Q: What is the target, and where does the binder sit?

A: It is outer membrane protein assembly factor BamE from Cellvibrio. The site lies mostly on beta strands and mixes hydrophobic and acidic side chains.

Q: The target sequence is: MKIYPKIGVDTIKFGMSQKQVQAELGAPIGKETTAEEDIWEYANGVELAFEDDRLSSITLSDEQQLLNAKPIVGISEHVLQEQFPAFSLDEDYGSDGKSYYDEQLEIMAWVFDGKVFNVVVFPTYEQDE

The starting minibinder, 63 residues long, is: GKVNFSLETVYRVYELGEKIDYENFTVYVEDGKLKILEKKKIDKKITLYLRSLFKFYLKNYVN

Predicted starting complex, target first:
């Protein structure tokens, strides 16, 4: 899938409603609700989170996922630091995982067991602060 | 859809939920899905962490 930092992924853009996303992608294969979000699961490791019926984050976990034409999901933490030097350590839970964050792109990478498990793409607004 | 978890996986998810911020939420598994029972509004980053870690455990310890 093609990541457009701060904008969206493929044809899916932040701010789209659930109805608009369903018109583009069809029905999700799974749905979950938290207190603040509706979360839609699609095949190929895609999760969409909606706040107040607006797409607010996109999580990608397919090992074929590229960023800037380079593999990012499934790579080792060492390769992440080499190939994506703008990703800096964000949270460190020790053996329970780490997050890395590229502040310019607004992309978070979760690292479990020494490998990037997924990336989370965010819009340009101030929810991260 | 029910998924059988190893005792280790279930224990780790509960332990991590309590370790991070048990005053604001409780984490449990129901019908093969992670559920977060929020006592207060929680940070989106914490929710992303718990959901990502749970998916990681499912992939590596249950599936």
């Amino acid at each position: 899938m093609k990541i457009y930092p701060k904008i969206g992924v493929d044809t899916i853009k932040f701010g789209m409603s659930q109805k608009q996303v369903q018109a583009e992608l069809g029905a999700p294969i799974g749905k979950e609700t938290t207190a603040e979000e509706d979360i839609w699961e699609y095949a190929n490791g895609v999760e969409l989170a909606f706040e107040d019926d607006r797409l607010s984050s996109i999580t990608l976990s397919d090992e074929q996922q590229l960023l800037n034409a380079k593999p990012i999901v499934g790579i080792s933490e060492h390769v992440l630091q080499e190939q994506f030097p703008a990703f800096s350590l964000d949270e460190d839970y020790g053996s329970d995982g780490k997050s890395y964050y590229d502040e310019q792109l607004e992309i978070m990478a979760w690292v479990f067991d020494g490998k990037v498990f997924n990336v989370v793409v965010f819009p340009t607004y101030e929810q991260d602060e | 859809g029910k998924v059988n978890f190893s005792l280790e996986t279930v224990y780790r998810v509960y332990e991590l939920g309590e370790k991070i911020d048990y005053e604001n939420f409780t984490v449990y598994v129901e019908d093969g899905k992670l559920k977060i029972l929020e006592k207060k509004k929680i940070d989106k980053k914490i929710t992303l962490y718990l959901r990502s870690l749970f998916k990681f455990y499912l992939k590596n310890y249950v599936n």

How are its mutants judged?

A: Each is compared with the template, the best design so far. All structures and effects on binding are computed, not measured.

Q: What does lysine in place of the binder's Glu38 do?

A: Glu38, on the second strand, rests against target Ala35. The mutation is predicted to boost binding greatly, and this mutant becomes the template. Lys38 forms a salt bridge with target Glu36, so a positive charge probably suits this acidic edge. The binder's backbone also gains hydrogen bonds, from Ile36 to target Thr34 and Ala35 and from Leu7 to target Asp96, although binder Tyr49 loses its bond to that aspartate's backbone.

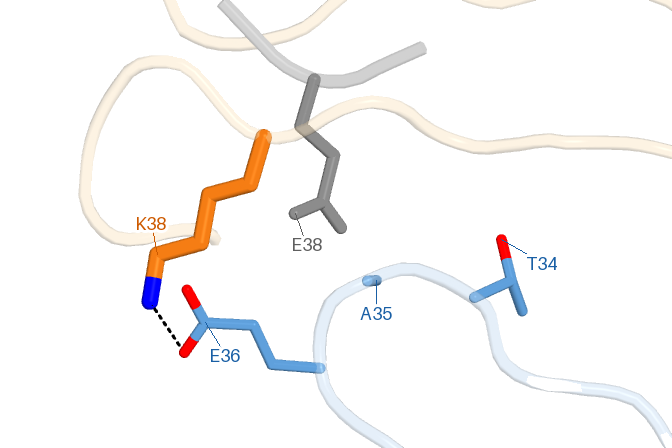
Lysine in place of Glu38, with the old side chain gray, the new one orange, and target Thr34, Ala35 and Glu36 blue. Dashes in these pictures mark polar contacts in a single prediction; the text follows the consensus of the predictions, so the two can differ.

Q: What about methionine in place of Leu48, with asparagine in place of Lys55?

A: Both sit on the second helix, where Leu48 touches target Trp110, Val120 and Phe122, and Lys55 pairs with target Glu41 and Glu47. The mutant is predicted to bind more weakly. Met48 keeps the same neighbors, while Asn55 trades the salt bridges for a hydrogen bond to Glu47. The lost charge may matter, but either mutation could be responsible.

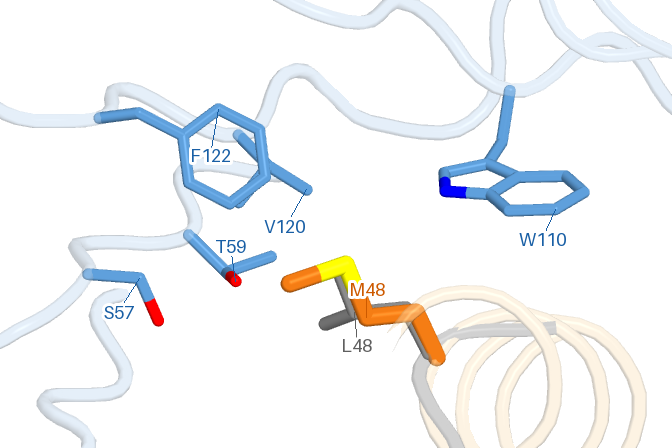
Methionine in place of Leu48, near target Trp110, Val120 and Phe122.

Q: And methionine in place of Lys45, with tryptophan in place of Lys59?

A: On the same helix, Lys45 forms salt bridges with target Asp90 and Glu91 and lies against Met108 and Trp110, while Lys59 only grazes target Phe117. The pair is predicted to be very damaging. Met45 retains just Met108, and Trp59 finds no stable partner. Removing a positive charge beside two acids is a plausible cause, though it is not tested alone.

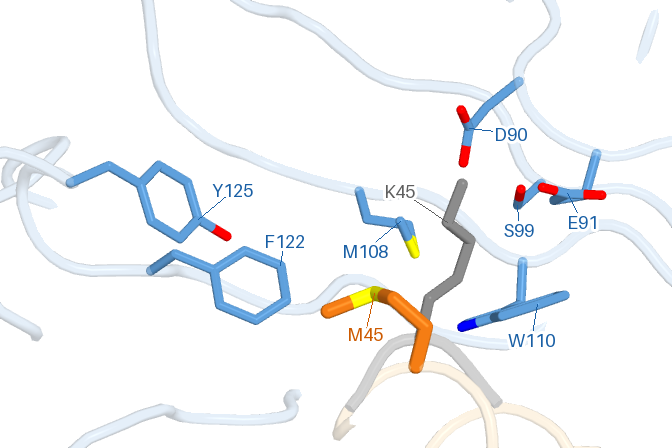
Methionine in place of Lys45, near target Asp90, Glu91, Met108 and Trp110.

Q: How does proline in place of Val3 fare?

A: This loop valine just brushes target Tyr93. Proline is predicted to be tolerated, with binding about the same, so the template stays. Pro3 makes no lasting contact, while binder Lys2 gains a salt bridge to target Glu91 and binder Leu53 loses touch with target Asp96.

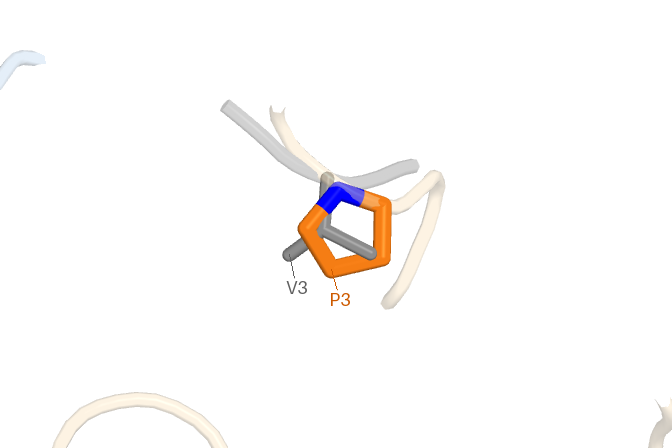
Proline in place of Val3, with no target residue close enough to be drawn.

Q: What happens with glycine in place of Lys40 and arginine in place of Lys45?

A: Lys40, in a loop, has no regular partner, whereas Lys45 pairs with target Asp90 and Glu91. This mutant is predicted to bind more tightly, and both mutations join the template. Arg45 keeps the Asp90 salt bridge and lies along target Asp90, Glu91 and Met108, and binder Val3 settles against target Tyr93. Arginine's broad charged group may fit better, or glycine may relax the loop; the two cannot be separated here.

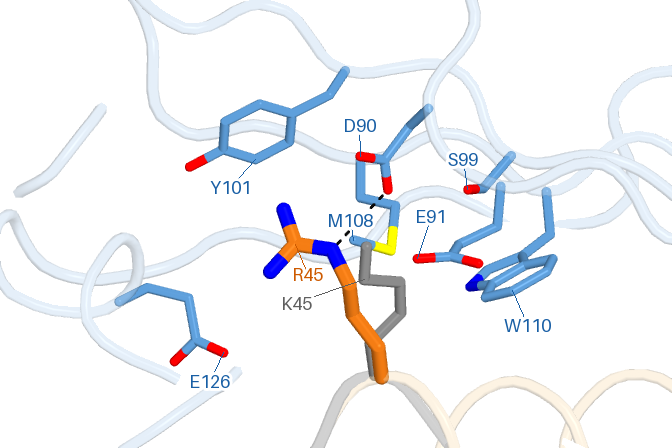
Arginine in place of Lys45, near target Asp90, Glu91 and Met108.

Q: What about lysine in place of Ser52?

A: Ser52, midway along the second helix, sits against target Trp110 and Phe112 and hydrogen-bonds to Asn118. Lysine is predicted to diminish binding sharply. The mutant cannot be placed reliably on the target, so its contacts are unknown. A long, charged side chain probably fits poorly in serine's space.

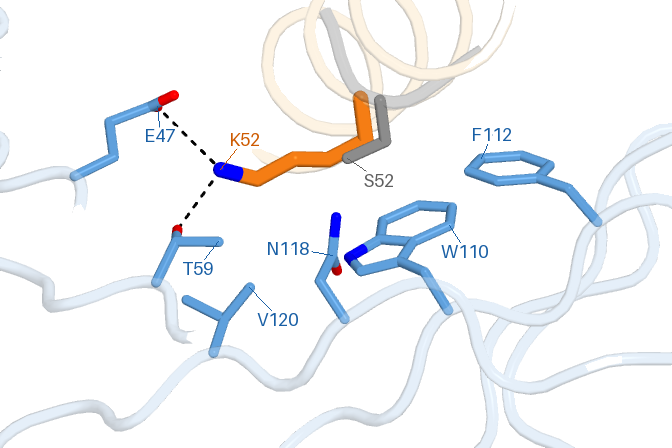
Lysine in place of Ser52, with target Trp110, Phe112 and Asn118.

Q: And phenylalanine in place of Leu48, with isoleucine in place of Leu53?

A: Leu48 meets target Trp110, Val120 and Phe122, and Leu53, further along the helix, meets target Phe112. Together the mutations are predicted to diminish binding. Phe48 exchanges Trp110 for target Ser57, Ile53 adds target Asp96, and binder Lys44 loses its hydrogen bond to Ser57. The bulkier ring or the branched isoleucine may disturb how the helix sits.

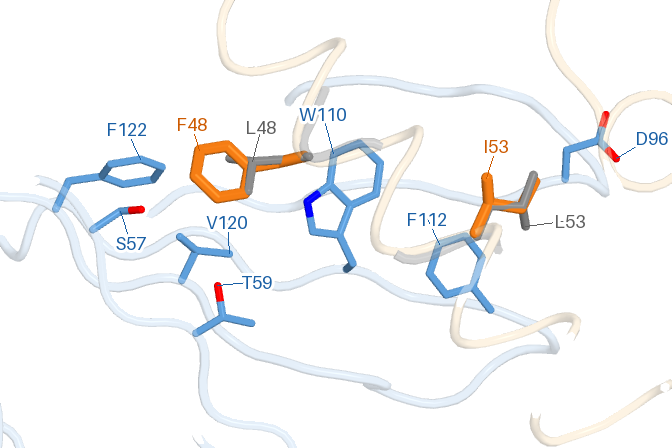
Phenylalanine in place of Leu48 and isoleucine in place of Leu53, near target Ser57, Asp96, Trp110, Phe112 and Phe122.

Q: What does leucine in place of Phe56 do?

A: Phe56, late in the second helix, contacts target Phe112, Asp113 and Phe117. The mutant is predicted to bind far more weakly. Leu56 still reaches both phenylalanines but not Asp113, and binder Leu7 loses its backbone bond to target Asp96. A broad aromatic ring seems to cover this surface better than leucine can.

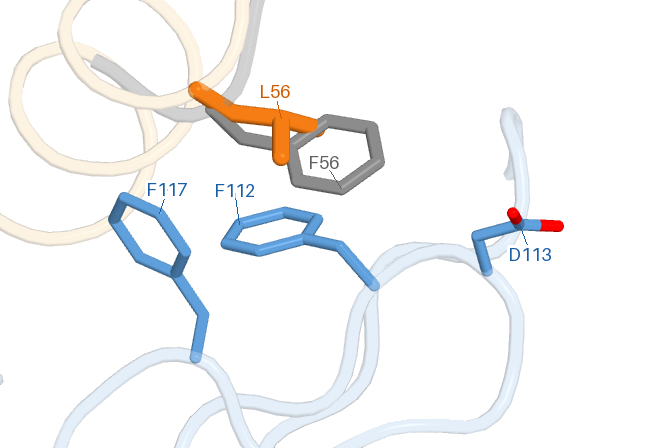
Leucine in place of Phe56, beside target Phe112, Asp113 and Phe117.

Q: How about aspartate in place of Ser52?

A: Serine touches target Trp110, Phe112 and Asn118, and this replacement is predicted to be highly damaging. Asp52 keeps those partners and even adds a hydrogen bond to Trp110, but it brings a negative charge close to target Glu47. Repulsion, along with the cost of shielding a charge from water, likely outweighs the added bond.

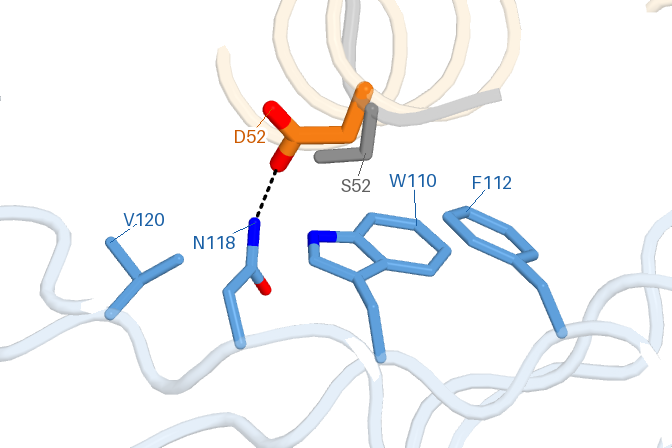
Aspartate in place of Ser52, near target Trp110, Phe112 and Asn118.

Q: And valine in place of Asp43, with methionine in place of Leu48?

A: Asp43, in a loop, lies near the similarly charged target Glu129, and Leu48 rests on target Trp110, Val120 and Phe122. The combination is predicted to diminish binding greatly. Val43 has no steady partner, and Met48 keeps leucine's neighbors. These contacts do not explain the drop, since removing a repulsion ought to help. Both mutants with Met48 lose ground, but each carries another mutation.

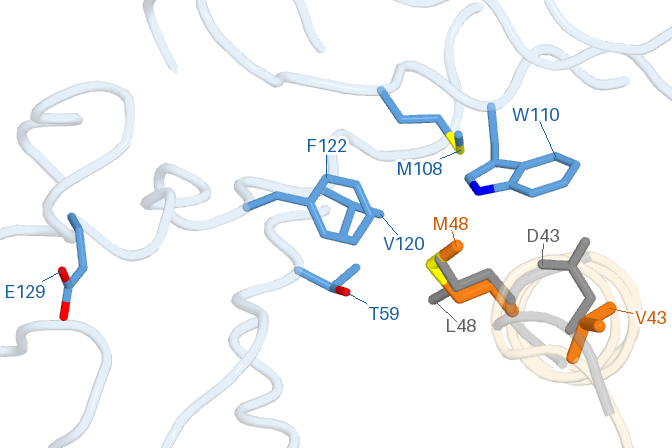
Methionine in place of Leu48 and valine in place of Asp43, near target Trp110, Val120, Phe122 and Glu129.

Q: What happens with phenylalanine in place of Tyr49?

A: From the second helix, Tyr49 lies against target Tyr93, Trp110 and Phe112. The mutant is predicted to bind more weakly. Phe49 keeps these partners, though binder Val3 slips off Tyr93. The hydroxyl appears useful, but it has no hydrogen bond to the target in the template, so the reason is unclear.

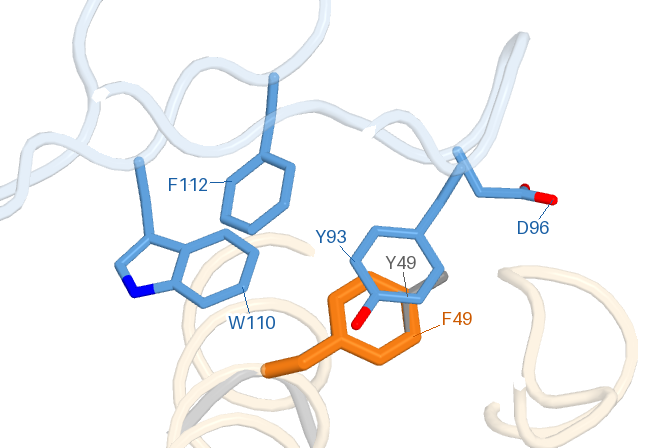
Phenylalanine in place of Tyr49, near target Tyr93, Asp96, Trp110 and Phe112.

Q: What about arginine in place of Lys38, with aspartate in place of Tyr49?

A: Lys38 pairs with target Glu36, and Tyr49 sits among the target's aromatic rings. These mutations are predicted to be severely damaging, and no dependable arrangement of the complex emerges. Aspartate is the likelier cause, since it removes a ring and adds negative charge near target acids, but arginine's share is unknown.

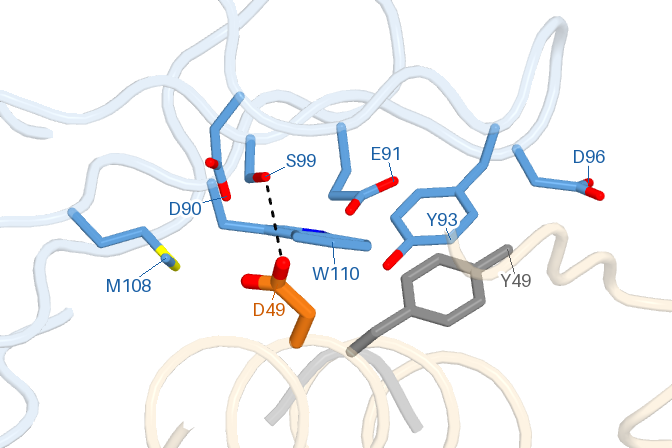
Aspartate in place of Tyr49, with target Glu91, Tyr93, Asp96 and Trp110.

Q: And phenylalanine in place of Val3, with threonine in place of Ile36?

A: Val3 touches target Tyr93, while Ile36, on the second strand, bonds through its backbone to target Thr34 and Ala35. The pair is predicted to diminish binding. Thr36 preserves those bonds, whereas Phe3 holds no consistent contact. Losing Tyr93 may contribute, as may the smaller, more polar side chain on the strand.

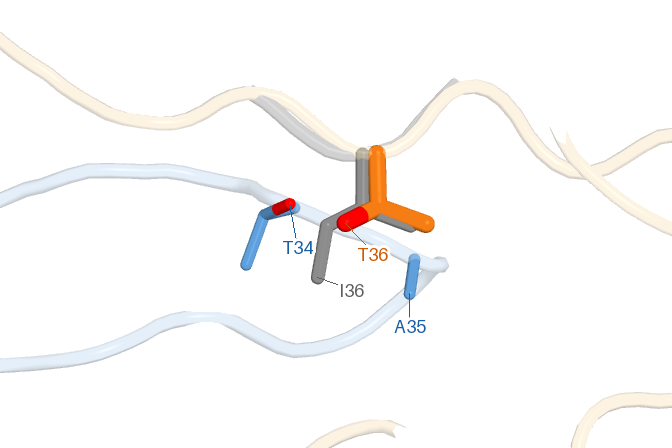
Threonine in place of Ile36, beside target Thr34 and Ala35.

Q: How does leucine in place of Tyr49 fare?

A: The tyrosine spans target Tyr93, Trp110 and Phe112. With leucine, the binder is predicted to bind much more weakly. Leu49 no longer reaches Phe112. Since phenylalanine costs less here, the ring's size and flat shape probably matter beyond simple hydrophobicity.

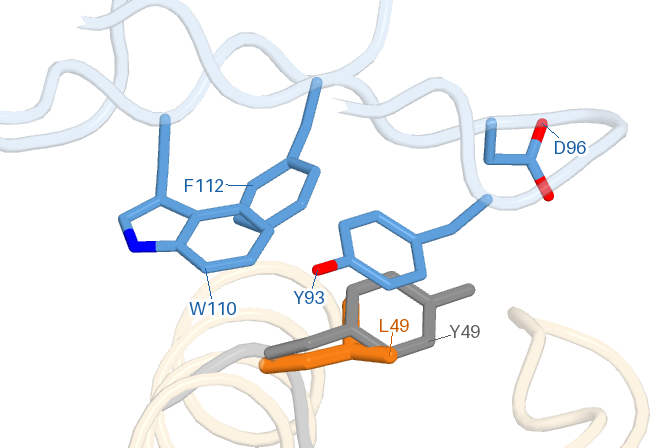
Leucine in place of Tyr49, near target Tyr93, Trp110 and Phe112.

Q: What does glutamate in place of Ser52 do?

A: Serine nestles against target Trp110 and Phe112 while bonding to Asn118. Glutamate is predicted to be very damaging. Glu52 retains those contacts but, like aspartate, approaches target Glu47. Because lysine also fares badly, repulsion is unlikely to be the whole story, and the position seems to need a small, neutral residue.

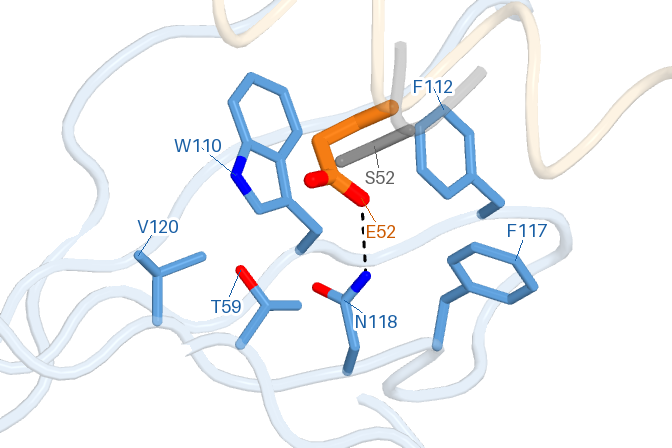
Glutamate in place of Ser52, near target Trp110, Phe112 and Asn118.

Q: And leucine in place of Lys35?

A: Lys35, on the second strand, only skims target Glu32 and Thr34. The mutation is predicted to leave binding essentially unchanged, and the template is kept. Leu35 makes similarly faint contact with target Thr33 and Thr34, suggesting that neither side chain contributes much.

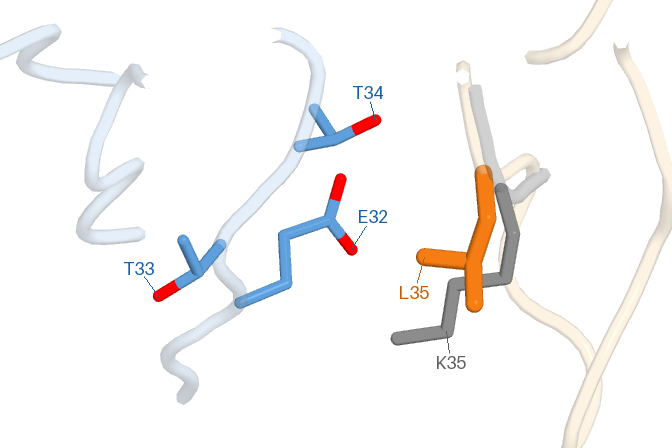
Leucine in place of Lys35, near target Glu32, Thr33 and Thr34.

Q: Which design comes out best overall?

A: It has lysine in place of Glu38, glycine in place of Lys40 and arginine in place of Lys45. It is predicted to bind far more tightly than the starting design, and its interface is modelled with confidence.

Its sequence is: GKVNFSLETVYRVYELGEKIDYENFTVYVEDGKLKILKKGKIDKRITLYLRSLFKFYLKNYVN

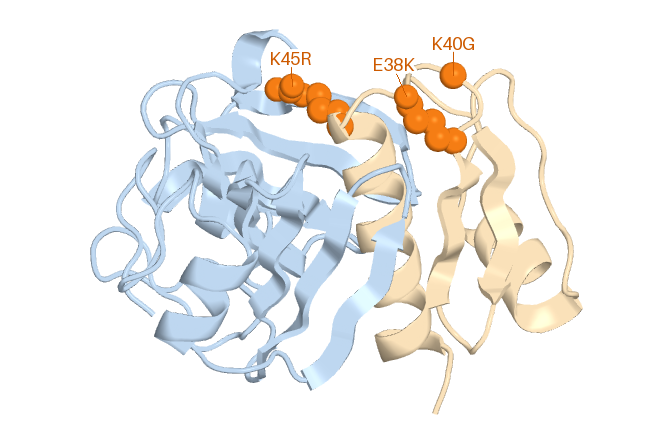
The final complex, with the target pale blue, the binder pale orange and the side chains that differ from the start as orange spheres.

Q: What does this target want from a binder?

A: The predictions favor a helix that covers the hydrophobic patch around target Trp110 and Phe112, with leucine at binder position 48, tyrosine at 49, a small neutral serine at 52 and an aromatic ring at 56.

Around that patch, they favor positive charges facing the target's acids: binder Lys38 at target Glu36, the clearest single gain, and binder Arg45 at target Asp90, whose benefit is seen only alongside Gly40. Binder Lys44, Arg51 and Lys55 add salt bridges, and the Ile36 backbone pairs with the target's edge, though none of these is mutated alone.

The predictions argue against either charge at position 52 and against losing the rings at 49 and 56. Less certainly, because the mutations come in pairs, they also disfavor replacing Leu48 or neutralizing positions 45 and 55.